Nanobody designs against adenosylmethionine decarboxylase

The nanobody covers a helix and a neighbouring strand on adenosylmethionine decarboxylase from the Bacteroidota/Chlorobiota group. The helical surface is rich in acidic and polar side chains, while the strand offers aromatic rings and exposed backbone. All structures and outcomes here are computed predictions, untested in the laboratory.

Target sequence: MMNKYSLIFEMCHCKKHNLYDNQLVEKLFTDMLKSSGFTVITTMKHDFEPQGLTFVAILSESHALVHSYPEENRLSIDIYTCSDPDKLENFIELATHEFEPEKYFFKVLDRNRLVDE

Starting nanobody: EVQLVESGGGVVQPGGSLRLSCAASGSTSSIHSMAWYRQAPGKQRELVALITRTGVIKSADSVKGRFTISRVNAKDTVYLQMNSLRPEDTALYYCYMGELLPTYIKKYWGQGTLVTVSS

Computed backbone of the complex, before any changes:
């Protein structure tokens, strides 16, 4: 069984945390990845003017990224994983608890099916 | 419809231990977590510990090292082992289940079980 899954995840109007604090967003994102079962290998980031962050983590067999839109209290998250998709479920649960978005959307795409169909 | 039934609350001396349990009845076909929350008089309800469907745990800093959450998936039962209890742990403890749907969380709460820590 091949594991190739992508998570597309939007959290809007987050009620917790100051999203203008890029260092906090980095820390929380990294902590949630680790708590979800991912192993973080290295990271990269870009701080935008006047606000916002793009933060990327290379994971042991995957990658994850977050784009912040502090003016909207919004986080846009992509995670690709070749490991157990249960880690994506864990991430979604931890993130929605941590940020308490008023609205969110997620979709987990089974990339194996895109090729086999 | 999911129903949550708590048990195990009571009165205990400081330093004592209690074990809370919560059984879920009914079924869900989606991602769900279980948790314990508590609410002391005059305070906001706060998370004590959360456990995901697959066993990932998040606990409040105030209870780390003293409280342990666990679950038995075959019975949809969650436990809270509370050790080294302090008077500030006195609260109504609520069992929680969060069913994570693509655009919202369906939340289920128990009626609460009272824990009193006093001499």
């Amino acid at each position: 069984m091949m594991n190739k899954y992508s998570l597309i995840f939007e959290m809007c109007h987050c009620k917790k945390h100051n999203l203008y604090d890029n260092q906090l967003v980095e820390k929380l994102f990294t902590d949630m990845l680790k708590s979800s079962g991912f192993t973080v290998i290295t990271t990269m980031k870009h701080d935008f003017e006047p606000q916002g962050l793009t933060f990327v983590a290379i994971l042991s067999e995957s990658h994850a990224l977050v784009h912040s839109y502090p003016e909207e209290n919004r986080l846009s998250i992509d995670i690709y994983t070749c490991s157990d998709p249960d880690k994506l479920e864990n991430f979604i649960e931890l993130a929605t608890h941590e940020f308490e978005p008023e609205k969110y959307f997620f979709k987990v795409l089974d990339r194996n099916r895109l090729v086999d169909e | 419809e999911v129903q949550l039934v708590e048990s195990g609350g009571g009165v205990v001396q400081p330093g004592g231990s209690l074990r809370l349990s919560c059984a879920a009845s009914g079924s869900t076909s989606s991602i769900h977590s279980m948790a314990w929350y508590r609410q002391a008089p005059g305070k906001q309800r706060e998370l004590v510990a959360l456990i995901t469907r697959t066993g990932v745990i998040k606990s409040a800093d105030s209870v780390k090292g003293r409280f342990t959450i666990s679950r038995v998936n075959a019975k949809d039962t969650v436990y809270l082992q509370m050790n080294s209890l302090r008077p500030e742990d006195t609260a109504l403890y609520y069992c929680y289940m969060g069913e994570l749907l693509p655009t919202y969380i369906k939340k289920y709460w128990g009626q609460g079980t009272l824990v009193t820590v006093s001499s």

Numbering runs sequentially along each chain, with no antibody scheme. Substitutions are always in the binder, and target residues are labelled as such. Each design is built from, and compared with, the best so far, called the incumbent.

1. What do V56D in CDR2 and P102D in CDR3 do to the starting nanobody?

Prediction: The modelled interaction is about the same, so the starting nanobody remains the incumbent. Asp56 hydrogen-bonds to target Asn90 but loses valine's contact with target Leu94. Asp102 trades a backbone hydrogen bond to target Phe106 for a salt bridge to target Lys107. Gains and losses may cancel.

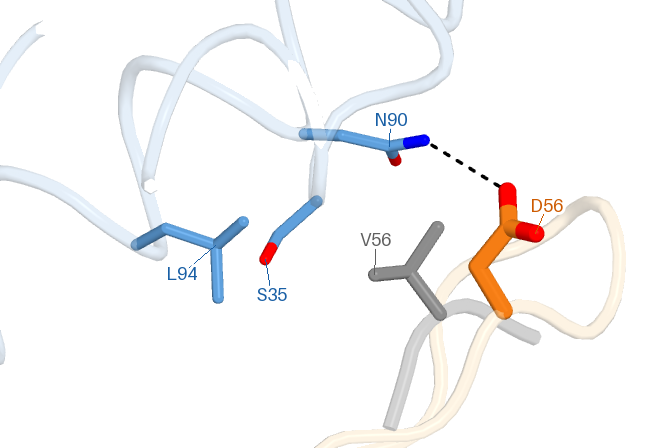
V56D beside target Ser35, Asn90 and Leu94, with the old side chain gray, the new one orange and target residues blue. In every panel, a dashed line is a polar contact in that particular model; the text counts only contacts that most of the models share.

2. How does V56I fare alongside Y104V in CDR3?

Prediction: Predicted binding is essentially unchanged, and neither substitution is kept. Ile56 still lies against target Asn90, exchanging target Leu94 for target Ser36. Val104 preserves the hydrogen bond from its backbone to target Tyr104, which needs no aromatic ring on the binder.

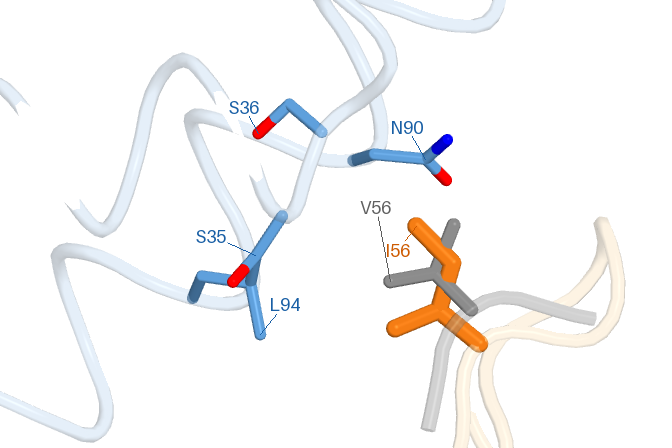
V56I with target Ser35, Ser36, Asn90 and Leu94.

3. What follows from Y96E, at the base of CDR3?

Prediction: The modelled interaction gets stronger, and Glu96 enters the incumbent. Tyr96 has no consistent target contact, and glutamate only grazes target His97, though an acid plausibly suits a histidine neighbour. In CDR1, His32 takes over from Ile31 against target Glu89 and adds a hydrogen bond, so the benefit may be partly indirect.

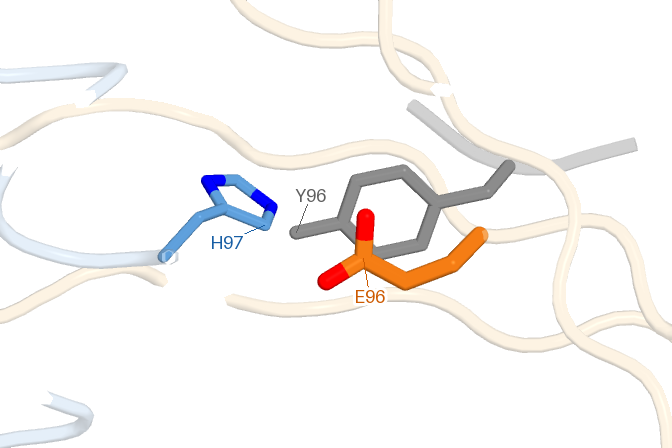
Y96E near target His97.

4. What happens with S33A in CDR1 plus P102T?

Prediction: Predicted binding is much stronger, and both substitutions carry forward. Ala33 keeps the backbone hydrogen bond to target Glu93 and settles its methyl group against that residue. Thr102 gives up proline's backbone bond to target Phe106 and rests on target Lys107. Glu96 and framework Tyr37 now engage target His97, suggesting a better overall fit that cannot be credited to either substitution alone.

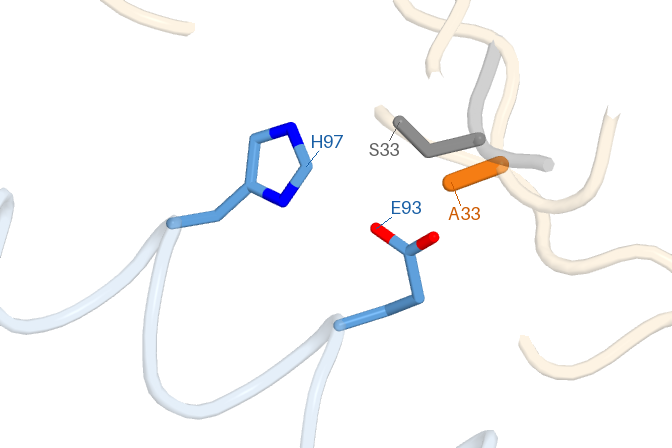
S33A with target Glu93 and His97.

5. How does the design respond to I105F in CDR3?

Prediction: The modelled interaction gets weaker, so Ile105 stays. Phenylalanine retains isoleucine's contacts with target Tyr104 and Phe106 and also reaches target Ile92 and Glu93. However, framework Leu47 leaves target His97 and Leu100 leaves target Glu89, so the larger ring may unsettle other parts of the interface.

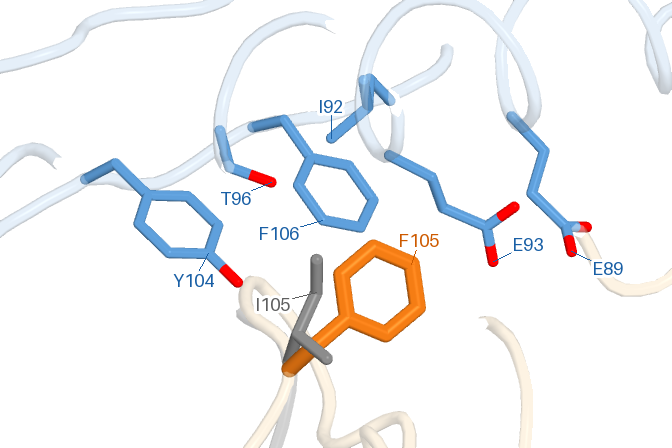
I105F among target Ile92, Glu93, Tyr104 and Phe106.

6. What is the effect of L50Q in CDR2?

Prediction: Predicted binding is far weaker, and the incumbent stands. Glutamine lies against target His97 as leucine does, and even adds a hydrogen bond, so the contacts alone do not explain the drop. The site may prefer leucine's shape and nonpolar surface, since burying an amide can cost more than a hydrogen bond repays.

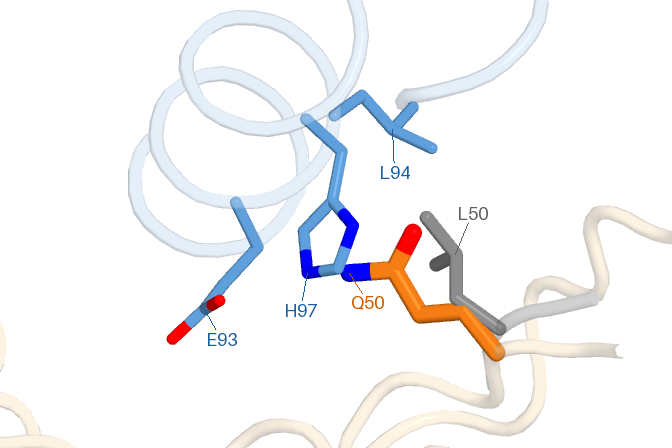
L50Q with target Glu93, Leu94 and His97.

7. Where do H32N in CDR1 and T102D lead?

Prediction: This pair strengthens the modelled interaction and becomes the incumbent. Asn32 stays against target Glu93 and hydrogen-bonds to target Glu89, which histidine merely touches. Asp102 adds a salt bridge to threonine's contact with target Lys107. Both offer complementary polar chemistry, and either or both could be responsible.

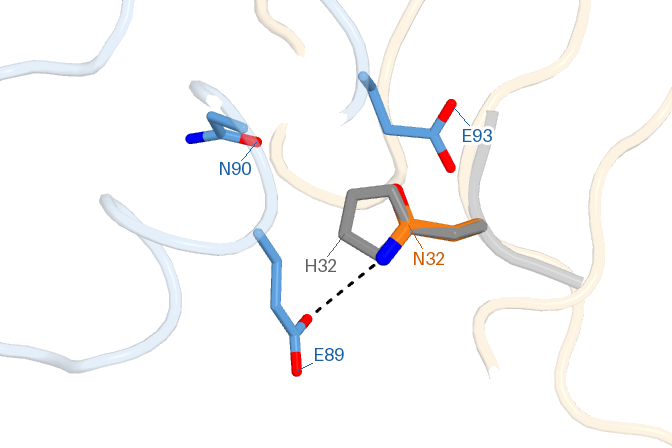
H32N with target Glu89, Asn90 and Glu93.

8. What comes of combining L50F with L101T in CDR3?

Prediction: The modelled interaction gets much weaker, and both leucines stay. Phe50 spreads beyond target His97 to target Glu93 and Leu94, while Asn32 loses its contact with target Glu93. Position 101 only brushes target Phe106 before and after. Crowding at position 50 is plausible, though L101T may contribute.

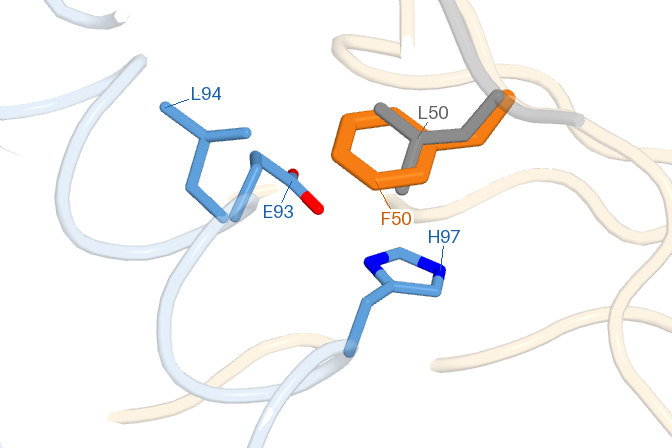
L50F with target Glu93, Leu94 and His97.

9. How do the CDR3 substitutions L100I and D102P turn out?

Prediction: Predicted binding weakens sharply, and the pair is dropped. Ile100 keeps target Phe106 but moves from target Glu89 to target Ile92 and Glu93. Pro102 regains its backbone bond to target Phe106 at the expense of the salt bridge to target Lys107. Tyr37 and Leu47 both lose contact with target His97, suggesting that the binder shifts.

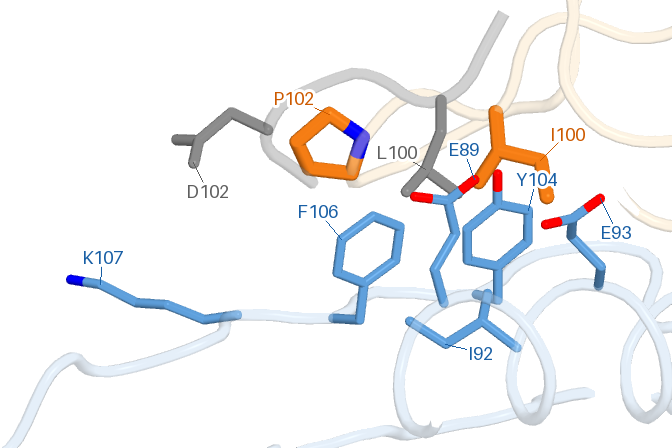
L100I and D102P with target Glu89, Ile92, Glu93, Phe106 and Lys107.

10. What about E96Y together with T103S in CDR3?

Prediction: Predicted binding is weaker, leaving the incumbent in place. Tyr96 touches target His97 but lacks glutamate's hydrogen bond. Ser103 preserves threonine's contact with target Phe105 and its backbone bond to target Phe106. Given design 3, losing glutamate is the likelier cause.

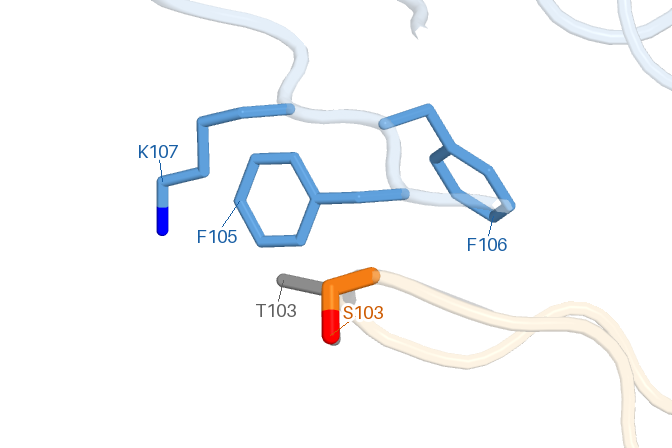
T103S beside target Phe105, Phe106 and Lys107.

11. What results from A35T in CDR1 and Y104R?

Prediction: The modelled interaction holds roughly level, and neither is adopted. Thr35 hydrogen-bonds to target His97, which alanine scarcely reaches, but Tyr37 loses its contact there. Arg104 rests against target Tyr104 just as tyrosine does, again suggesting a tolerant position.

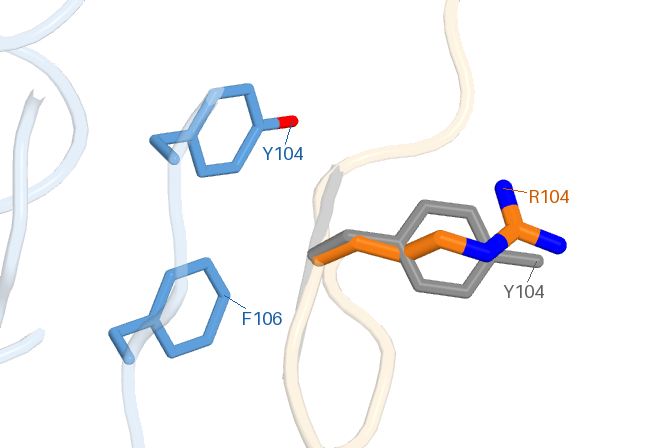
Y104R with target Tyr104 and Phe106.

12. How does A35L perform with R53I in CDR2?

Prediction: The modelled interaction is far weaker, and the incumbent remains. Leu35 makes fuller contact with target His97 than alanine does, while Tyr37 loses its own. Ile53 touches target Asp86 but cannot replace arginine's salt bridges to target Asp86 and Glu89. Leaving that acidic patch without its positive partner probably hurts, although the bulk at position 35 may too.

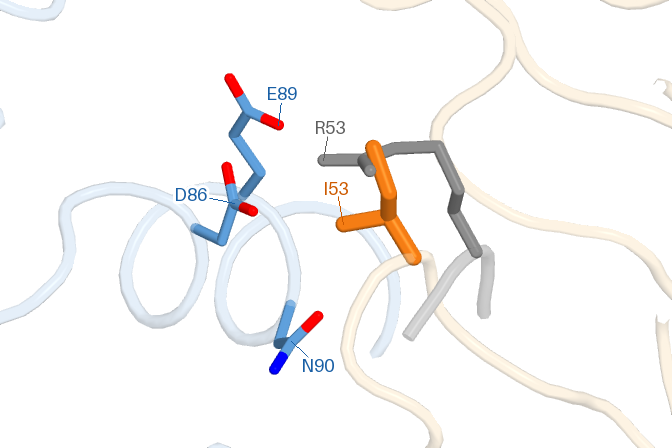
R53I with target Asp86, Glu89 and Asn90.

13. What happens when T52Q in CDR2 accompanies Y104M?

Prediction: Predicted binding falls steeply, so both are discarded. Met104 keeps the contact with target Tyr104. Gln52 redirects threonine's hydrogen bond with target Asn90 to that residue's backbone, and Val56 loses touch with target Ser35, Asn90 and Leu94. The longer side chain may push CDR2 out of position.

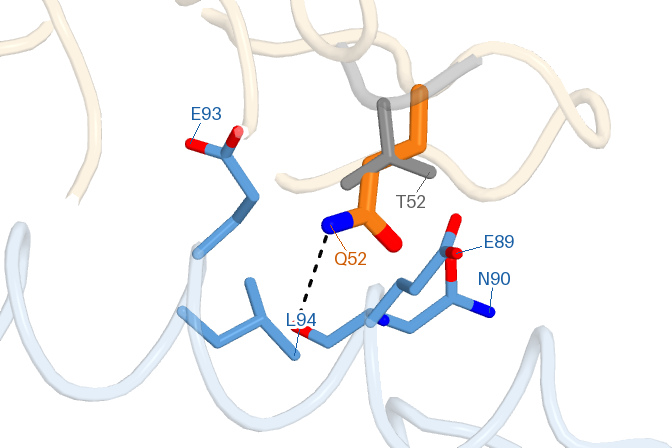
T52Q among target Glu89, Asn90, Glu93 and Leu94.

14. What do A33S and D102P do in combination?

Prediction: The modelled interaction gets much weaker, and Ala33 and Asp102 stay. Ser33 loses alanine's backbone hydrogen bond and close contact with target Glu93. Pro102 again swaps the salt bridge to target Lys107 for a backbone bond to target Phe106. As in design 9, Tyr37 and Leu47 part from target His97, which casts suspicion on the shared proline without isolating it.

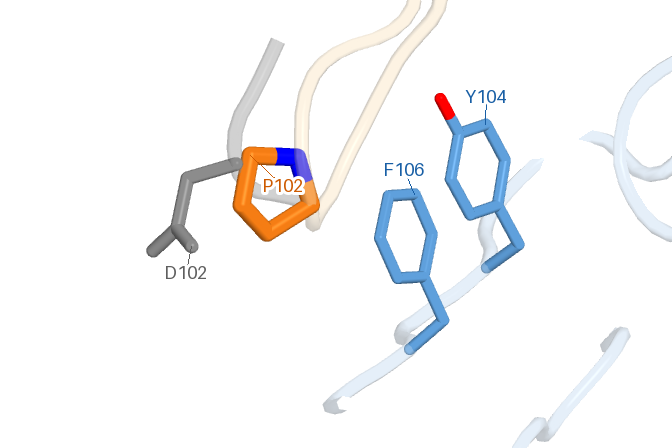
D102P near target Tyr104 and Phe106, with the old binder laid onto the new pose.

15. How does the pairing of V56P and T103E fare?

Prediction: Predicted binding is far weaker, and the incumbent is retained. Pro56 has no lasting target contact, whereas valine meets target Ser35, Asn90 and Leu94. Glu103 keeps the backbone bond to target Phe106 but no longer leans on target Phe105. Both positions lose packing, which probably accounts for the decline.

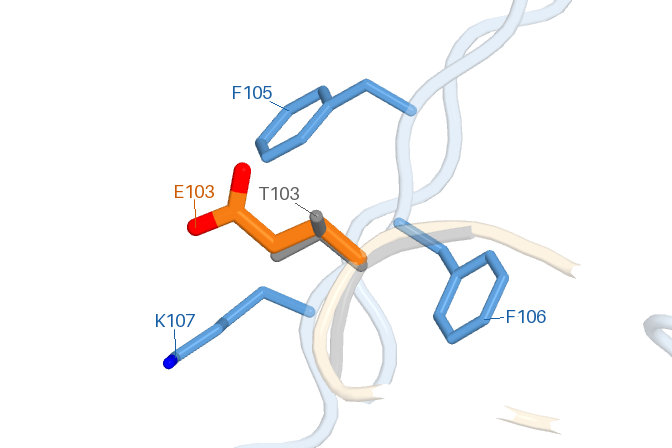
T103E beside target Phe105, Phe106 and Lys107.

16. What is the outcome of T54S in CDR2 with L101S?

Prediction: The modelled interaction weakens greatly, and neither carries forward. Ser54 still hydrogen-bonds to target Asn90 but, lacking threonine's methyl group, loses contact with target Asp86. Position 101 continues only to skim target Phe106. These small changes explain little, though Leu101, also replaced in design 8, might support the loop's shape.

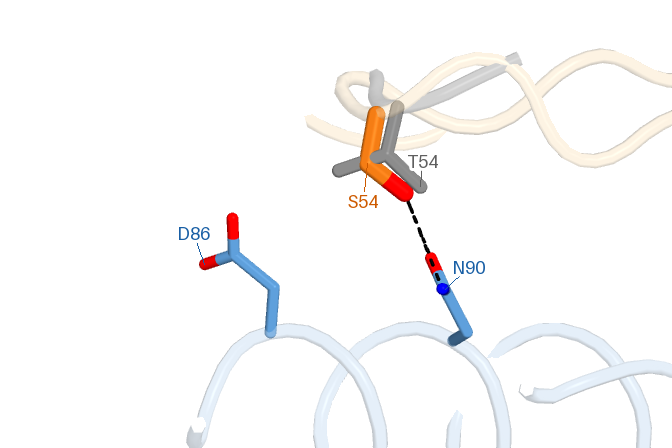
T54S with target Asp86 and Asn90.

17. What follows from E96Q plus L100R?

Prediction: Predicted binding is weaker, so the incumbent holds. Gln96 keeps the hydrogen bond to target His97 without glutamate's charge. Arg100 stays against target Phe106 and forms a salt bridge with target Glu89, but Asn32 switches its hydrogen bond from that residue to target Glu93. The new bridge may simply displace an existing partner.

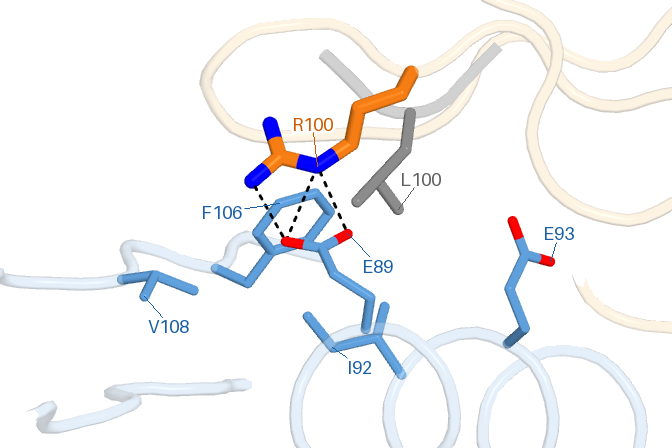
L100R among target Glu89, Ile92, Glu93 and Phe106.

18. How do T52P and Y104L affect the design?

Prediction: The modelled interaction gets far weaker, and both are set aside. Leu104 maintains contact with target Tyr104. Pro52 touches target Asn90 but has no hydroxyl to bond with it, and Arg53 and Thr54 both disengage from target Asp86. As in design 13, replacing Thr52 seems to disturb CDR2.

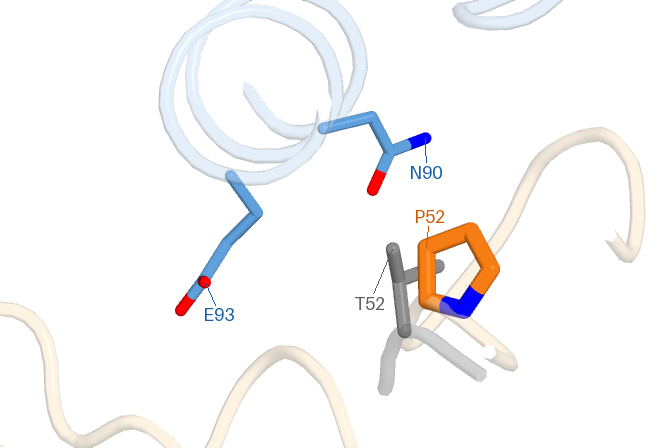
T52P with target Asn90 and Glu93.

19. What does A33Q do by itself?

Prediction: Predicted binding is much weaker, so Ala33 stays. Glutamine still touches target Glu93 and reaches target His97 with a hydrogen bond, but forfeits alanine's backbone bond to target Glu93. Asn32 also loses contact there. A small, nonpolar side chain probably lets CDR1 sit closest to the helix.

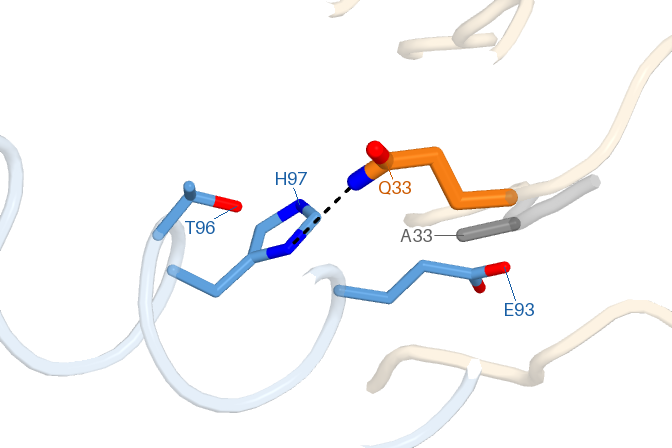
A33Q with target Glu93, Thr96 and His97.

The best design overall is design 7, which carries H32N, S33A, Y96E and P102D and is predicted to bind much more strongly than the starting nanobody.

Final nanobody: EVQLVESGGGVVQPGGSLRLSCAASGSTSSINAMAWYRQAPGKQRELVALITRTGVIKSADSVKGRFTISRVNAKDTVYLQMNSLRPEDTALYYCEMGELLDTYIKKYWGQGTLVTVSS

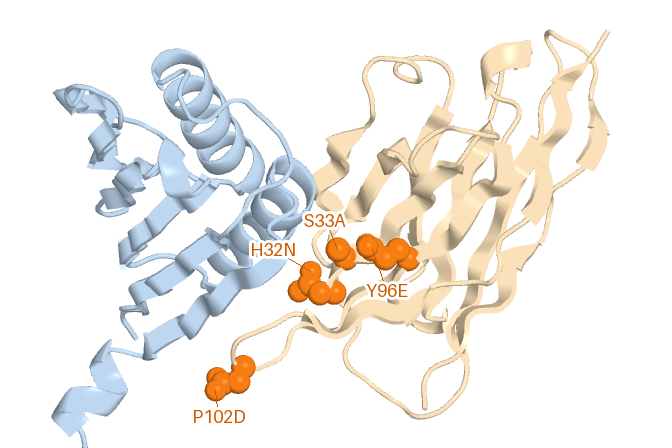
The final complex, with the target pale blue, the binder pale orange and side chains that differ from the start as orange spheres.

Along the target's helix, the predictions favor a positive charge at binder position 53 for target Asp86 and Glu89, and short hydrogen-bonding side chains: Asn32 for target Glu89, and Thr52 and Thr54 for target Asn90. Tiny Ala33 fits against target Glu93, Val56 covers target Leu94, and Lys58 pairs with target Glu98. Target His97 is best served by acidic Glu96, with Tyr37, Leu47 and Leu50 around it.

Along the strand, they favor aliphatic Leu100 and Ile105 against target Phe106, backbone hydrogen bonds from positions 103 and 105, and acidic Asp102 facing target Lys107. Binder position 104 appears the most forgiving.

The clearest things to avoid are glutamine at 33 or 50 and phenylalanine at 105, each of which adds contacts yet weakens predicted binding. Proline at 52, 56 or 102, removal of Arg53's charge and small polar replacements for Leu101 also look unfavorable, although that evidence comes from paired substitutions.